Client: The target is a putative 2Fe-2S ferredoxin from Sphingomonadales, with this sequence: MPKVTYRPVNGDAITVDAFPDMTLMEIALCNDIPGIVGLCGGICSCATCHVYIDDAWVARLPQPTGEERDMVDGLDNARPTSRLGCQVTVTDALDGLVVEVAEEA

The starting design, a 64-residue minibinder, is: NPMIDLLVKIAMRYIRRRYPGFHMSEKELREFVERVVKRVGSTKEMDLLEEVIEELEEFIAANQ

The predicted pose of the binder on its target:
């Protein structure tokens, strides 16, 4: 099972196991990661699953779609590494992925 | 029930990807998930998901 590390705004990093092909949002919800809410259920219409991908991993992820990019661009706290967690599928190739939970803007 | 909805979504996607020849409706899967959750009684979503997947795979193996 791939492992994912979440760094919450407050508190220590949390490393959890996931089933293959879960999204970052789903993994976080199943493991009660602070700061990830997923209000829209993963349909890319809100930013309650916003994370920053660790610099070591950014190049390994597929590029976001225009819809995700537009949503992120509307956020005051966007960074070049921003992703919506509902749009990032964690495969075995991403075992060890590290993300920082974004503060709600 | 948001927990049941989450478990059903994850399990359906997992089964469809891993067992493409196996067919189960969302209604059938929801009933399956609800029975597992009620029987197991855990409050940890990841524990429930692991049990749901294990029992689904056993069910699929028995019906091939």
């Amino acid at each position: 099972m791939p492992k994912v590390t979440y760094r919450p705004v407050n508190g220590d990093a949390i490393t959890v196991d996931a089933f293959p092909d879960m999204t970052l949002m789903e993994i976080a919800l199943c493991n009660d990661i602070p700061g990830i809410v997923g209000l829209c259920g993963g349909i890319c219409s809100c930013a309650t699953c916003h994370v920053y991908i660790d610099d070591a991993w950014v190049a390994r992820l597929p590029q976001p779609t225009g819809e995700e990019r537009d949503m992120v661009d509307g956020l005051d706290n966007a960074r070049p590494t921003s992703r919506l967690g509902c749009q990032v599928t964690v495969t075995d190739a991403l075992d060890g992925l590290v993300v920082e939970v974004a503060e709600e803007a | 029930n948001p927990m049941i909805d989450l478990l059903v979504k994850i399990a359906m996607r997992y089964i469809r990807r891993r067992y493409p020849g196996f067919h189960m409706s969302e209604k059938e899967l929801r009933e399956f998930v609800e029975r597992v959750v009620k029987r197991v009684g855990s409050t940890k979503e990841m524990d429930l998901l692991e049990e749901v997947i294990e029992e689904l795979e056993e069910f699929i193996a028995a019906n091939q």

Where do they meet?

Consultant: The binder's first and third helices cover the target's loop from A18 to T23 and the neighbouring helix bearing E26 and C30. Helix 1 supplies L6, K9, I10, R13 and R17; helix 3 supplies E45, M46, L49, E50 and I53. All structures and binding effects here are computed, not measured. Each mutant is compared with the reference, the best design so far.

Client: Binder E45 rests on target C30, near the like-charged D32. What does E45F do?

Consultant: It is predicted to weaken binding, and no reliable pose emerges. Removing the repulsion is apparently not enough; a ring may fit this polar edge poorly.

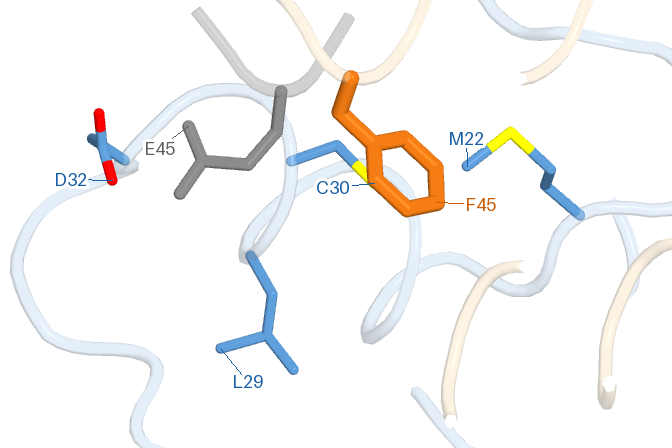
Binder substitution E45F near target L29, C30 and D32, with the old side chain gray, the new one orange and target residues blue. Each close-up shows one of several predicted models, with close polar atoms joined by dashes; only those that persist from model to model count as bonds in the text.

Client: And I10Y/E45Y? Binder I10 lies against target M22 and E26, and E45 against C30.

Consultant: Predicted binding weakens sharply, again without a dependable pose. Either bulky ring could be responsible.

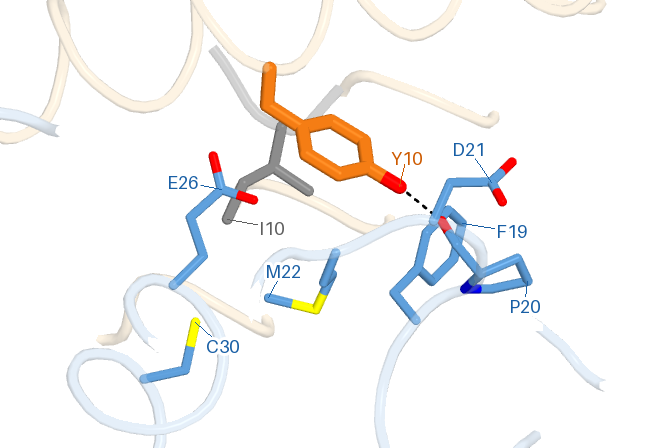
Binder I10Y among target F19, D21, M22 and E26.

Client: Binder E50 and I53 both touch target F19. What about E50M/I53M?

Consultant: The pair is predicted to strengthen binding and becomes the reference. Both methionines meet F19, and M50 also reaches target M1. Elsewhere, binder Y14 gains F19 and M46 gains M22. Flexible nonpolar chains probably suit this hydrophobic patch, though neither substitution can be credited alone.

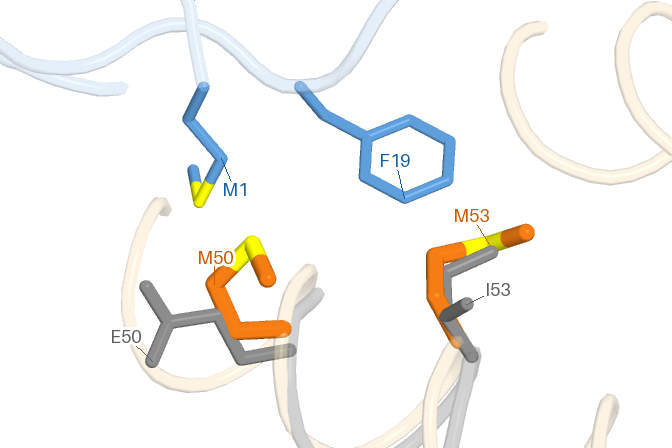
Binder E50M/I53M beside target M1 and F19.

Client: Next is L6A/I10R. Binder L6 contacts target E26 and C30, while I10 contacts M22 and E26.

Consultant: Binding is predicted to weaken greatly, and the pose is uncertain. Shrinking one hydrophobic side chain and charging another may undo helix 1's packing.

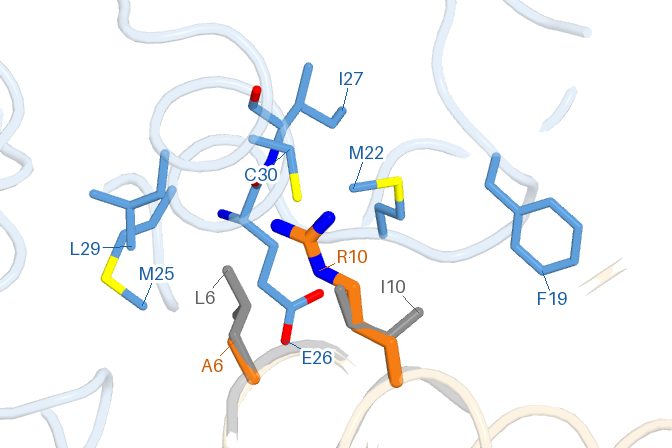
Binder L6A/I10R, laid onto the earlier design's pose, near target M22, E26 and C30.

Client: Binder K9 hydrogen-bonds to the backbone of target G41. How does K9R fare?

Consultant: Predicted binding is essentially unchanged, so the reference stays. Arginine forms a salt bridge with target E26 instead, perhaps an even trade.

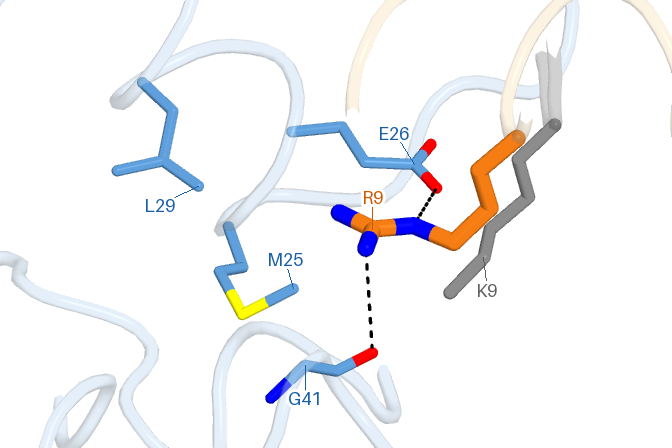
Binder K9R near target E26 and G41.

Client: What of E45S/L49M? Binder E45 sits on target C30 near D32, and L49 on F19 and M22.

Consultant: Together they are predicted to weaken binding. S45 keeps C30, but M49 only grazes F19, and binder I10 loses M22. Looser hydrophobic packing may outweigh any relief of charge repulsion.

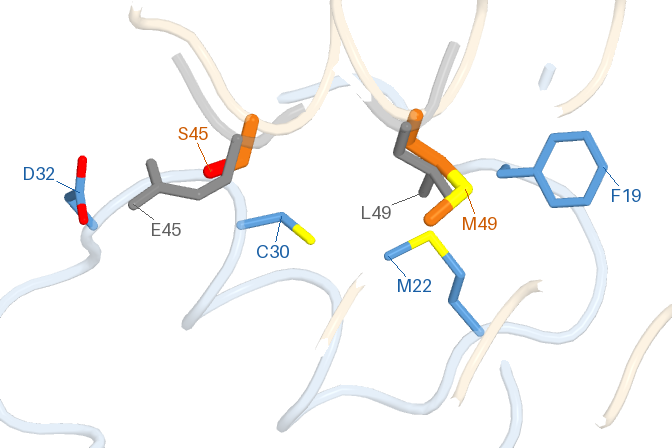
Binder E45S/L49M with target F19, M22, C30 and D32.

Client: Consider L6V/R17F. Binder L6 touches target E26 and C30, and binder R17 forms a salt bridge with target D21.

Consultant: The prediction is much weaker binding, with no trustworthy pose. Phenylalanine cannot pair with an acid and valine has less reach than leucine; either could matter.

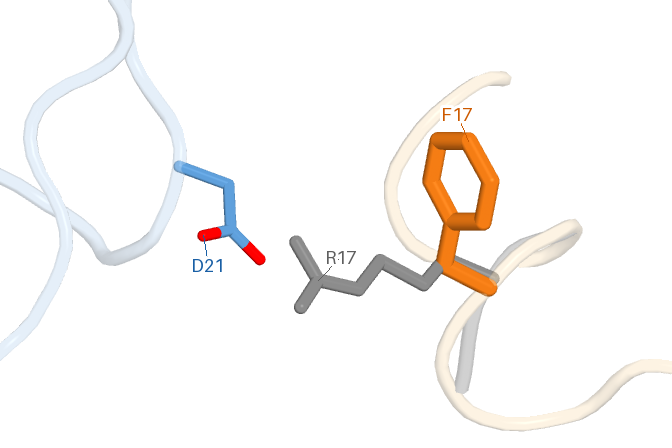
Binder R17F, laid onto the earlier design's pose, beside target D21.

Client: And L49M/M53L? Both binder residues contact target F19, and L49 also contacts M22.

Consultant: This exchange is predicted to weaken binding severely and gives no clear pose. The overall composition is the same, so side-chain shape at each position probably counts.

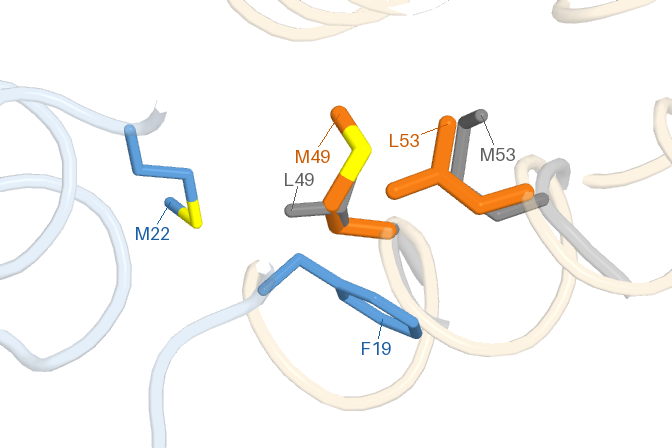
Binder L49M/M53L beside target F19 and M22.

Client: Now E45K/M46F. Binder E45 still sits on target C30 near D32. M46 touches target A18, F19, M22, C30 and N31, with a backbone hydrogen bond to C30.

Consultant: These are predicted to strengthen binding, and both enter the reference. K45 keeps C30, forms a salt bridge with D32 and hydrogen-bonds to target L29's backbone. F46 lies against target D17, A18 and C30, retaining the backbone bond. Turning repulsion into attraction is a plausible reason, but the two effects are not separated.

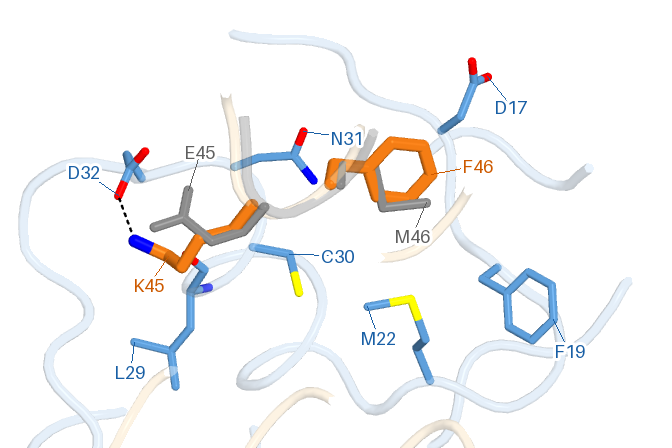
Binder E45K/M46F with target D17, L29, C30 and D32.

Client: What about K9R/F46M? In this reference, binder K9 bonds to target E26 and G41, and F46 covers target D17, A18 and C30.

Consultant: Binding is predicted to weaken. R9 merely rests on G41, M46 touches M22 and C30, and binder L6 loses E26. K9R was neutral earlier, which casts suspicion on F46M, although the lost bonds at position 9 may contribute.

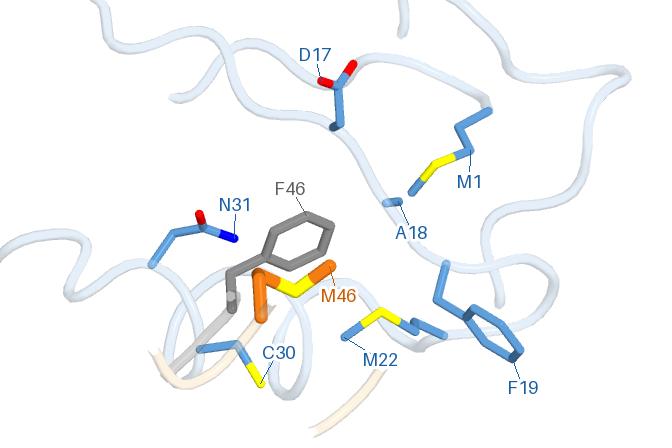
Binder F46M near target D17, A18, M22 and C30.

Client: Binder R13 has a salt bridge with target E26 and a hydrogen bond to D21's backbone. What if it changes along with F46, on target D17, A18 and C30, in R13Q/F46L?

Consultant: That is predicted to weaken binding substantially. The pose shifts, and both new side chains make only glancing contact. Binder R17 takes over R13's bonds and binder R18 pairs with D21, but L6 loses its packing and K9 loses G41. Arginine 13 may hold the helix in register, though F46L could share the blame.

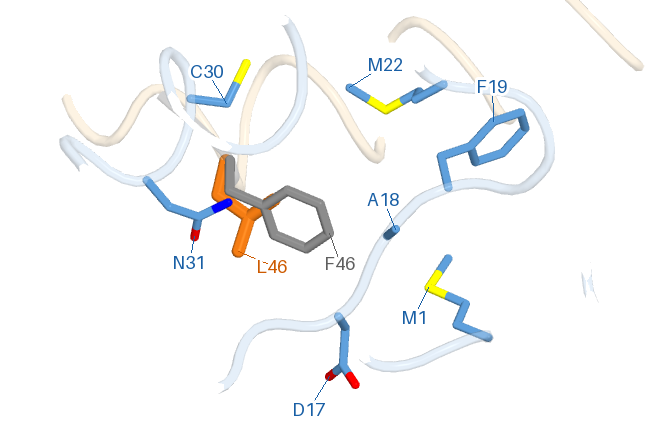
Binder F46L near target D17, C30 and N31.

Client: How about L49F? The binder's leucine lies on target F19 and M22.

Consultant: Weaker binding is predicted. The ring keeps both partners, while binder L6 loses E26. Its extra bulk may nudge the helices out of place.

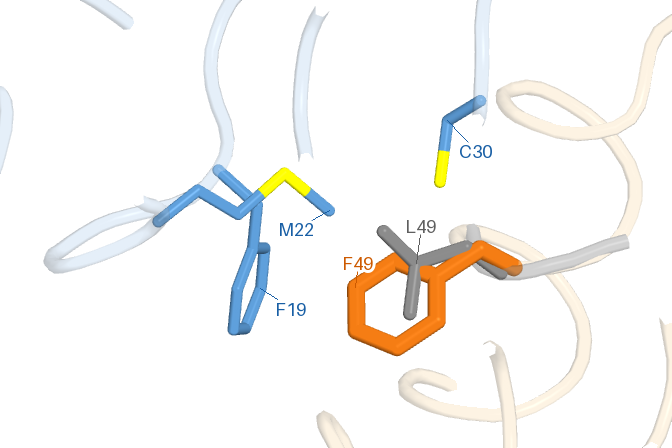
Binder L49F with target F19, M22 and C30.

Client: And F46Q? The binder's ring currently contacts target D17, A18 and C30.

Consultant: This one is predicted to strengthen binding and is carried forward. Q46 hydrogen-bonds to target N31 and the backbone of target D17, keeping the backbone bond to C30. The amide probably satisfies polar groups that a ring can only cover. Binder R13, Y14 and L49 gain packing on E26, D21 and C30 respectively, while L6 loses E26 and C30, and K9 loses G41.

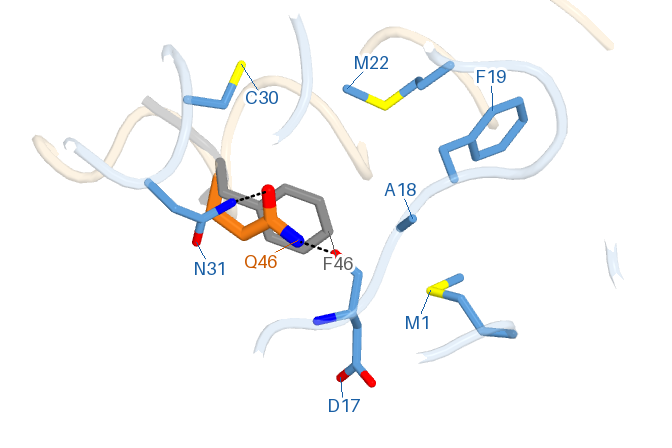
Binder F46Q with target D17, C30 and N31.

Client: Binder K9 now has no steady partner, and Q46 bonds to target D17, C30 and N31. What does K9Q/Q46F give?

Consultant: It is predicted to weaken binding markedly. Q9 brushes target M25, E26 and G41. F46 packs against target M1, D17, A18 and C30 but makes none of glutamine's hydrogen bonds. That fits the previous result, though K9Q may add to the loss.

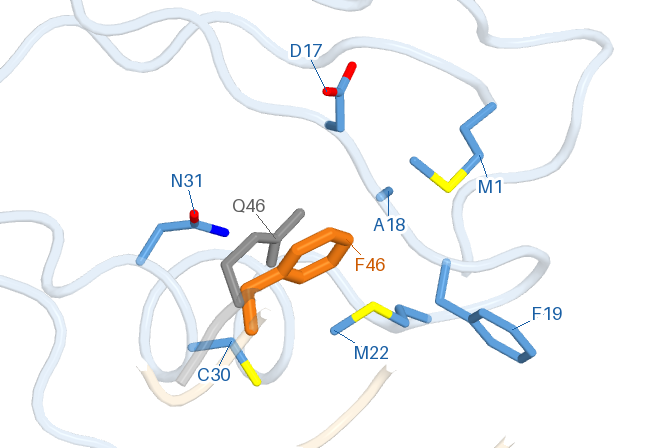
Binder Q46F among target M1, D17, A18, C30 and N31.

Client: What does L49F do in this reference, where the binder's leucine touches target M22 and C30?

Consultant: Here predicted binding weakens by a wide margin. F49 adds F19 and binder R17 bonds to D21's backbone, but Y14 loses D21. The ring makes more contacts yet presumably fits less well.

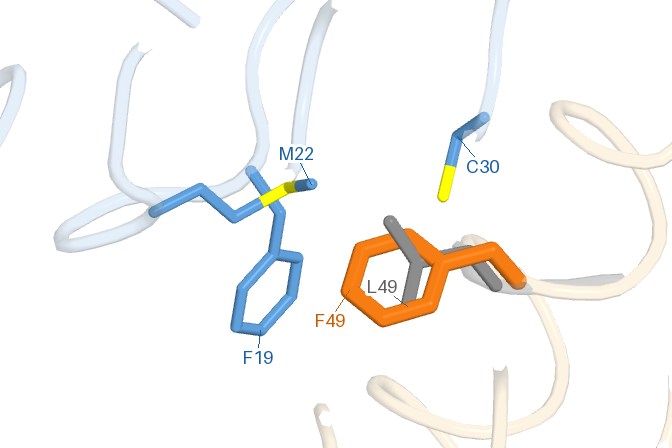
Binder L49F near target F19, M22 and C30.

Client: Binder I10 now contacts only target E26. What about I10V?

Consultant: It is predicted to weaken binding greatly. V10 touches M22 and E26, and binder L6 regains C30. However, R13 loses its packing on E26, Y14 loses D21, and M50 loses target D17. Removing one carbon may resettle the interface, though the contacts hardly explain so large an effect.

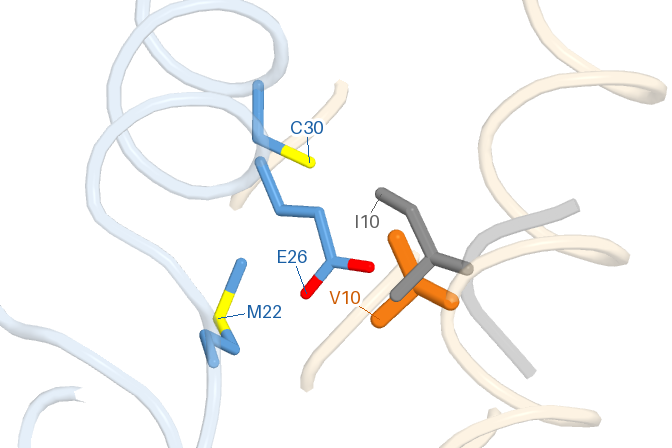
Binder I10V beside target M22, E26 and C30.

Client: And I10V/Y14H, with binder I10 on target E26, and Y14 on F19 and D21?

Consultant: Much weaker binding is predicted again. V10 touches only M22, and H14 only F19. Binder K9 recovers its bonds to E26 and G41, but L49 loses C30. Valine alone already causes a large predicted loss, so histidine's share is unclear.

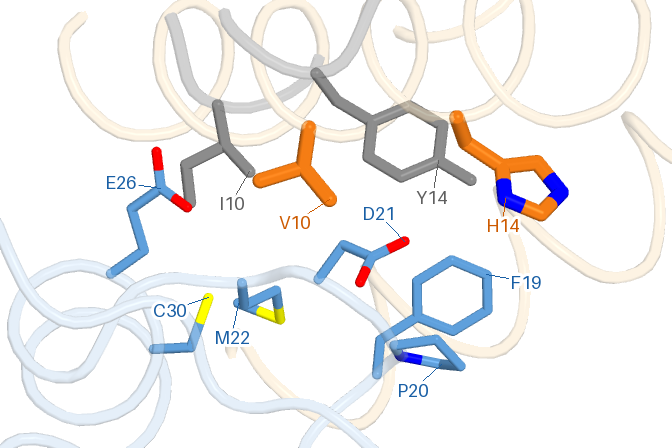
Binder I10V/Y14H with target F19, D21, M22 and E26.

Client: Binder R17 now hydrogen-bonds to target T89, and M53 rests on F19. How does R17N/M53I do?

Consultant: A large weakening of binding is predicted. N17 bonds to D21 instead, I53 keeps F19, and binder Y14 and Q46 lose their packing on D21 and N31. The cause could be arginine's lost charge and reach, or isoleucine's stiffer shape.

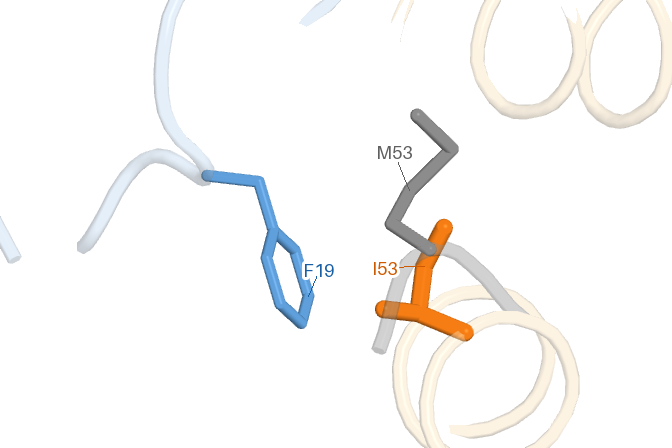
Binder M53I beside target F19.

Client: Which design is best overall?

Consultant: The one carrying E45K/M46Q/E50M/I53M. It has a confident modelled interface and is predicted to bind far more strongly than the start. Its sequence is: NPMIDLLVKIAMRYIRRRYPGFHMSEKELREFVERVVKRVGSTKKQDLLMEVMEELEEFIAANQ

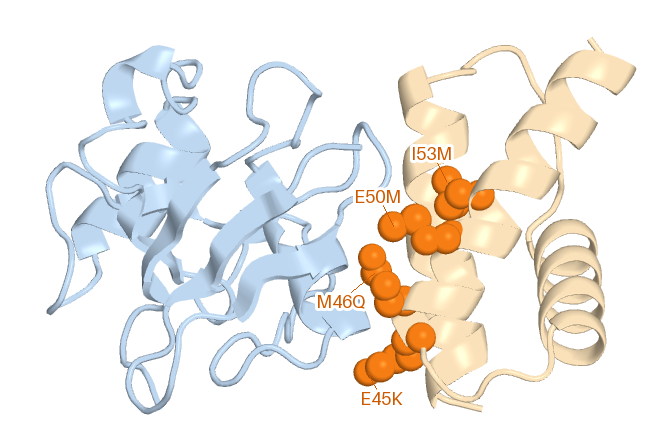
The whole final complex, with the target pale blue, the binder pale orange and side chains that differ from the start as orange spheres.

Client: So what does this target want from a binder?

Consultant: On binder helix 3, the predictions favor hydrophobic cover bordered by specific polar bonds. That means flexible methionines at 50 and 53 over target F19, and leucine at 49 against M22 and C30. Beside them, glutamine at 46 bonds to target D17 and N31, and lysine at 45 pairs with D32.

On helix 1, they favor keeping isoleucine at 10 against target E26 and arginine at 13 bonding to E26 and D21. Leucine at 6, tyrosine at 14 and arginines at 17 and 18 complete that face, although their individual value is not isolated. Position 9 tolerated arginine in one setting.

The predictions argue against rings at binder positions 45 and 49, valine at 10, a nonpolar replacement for Q46 and, less certainly, methionine at 49 or the loss of arginine at 13 or 17.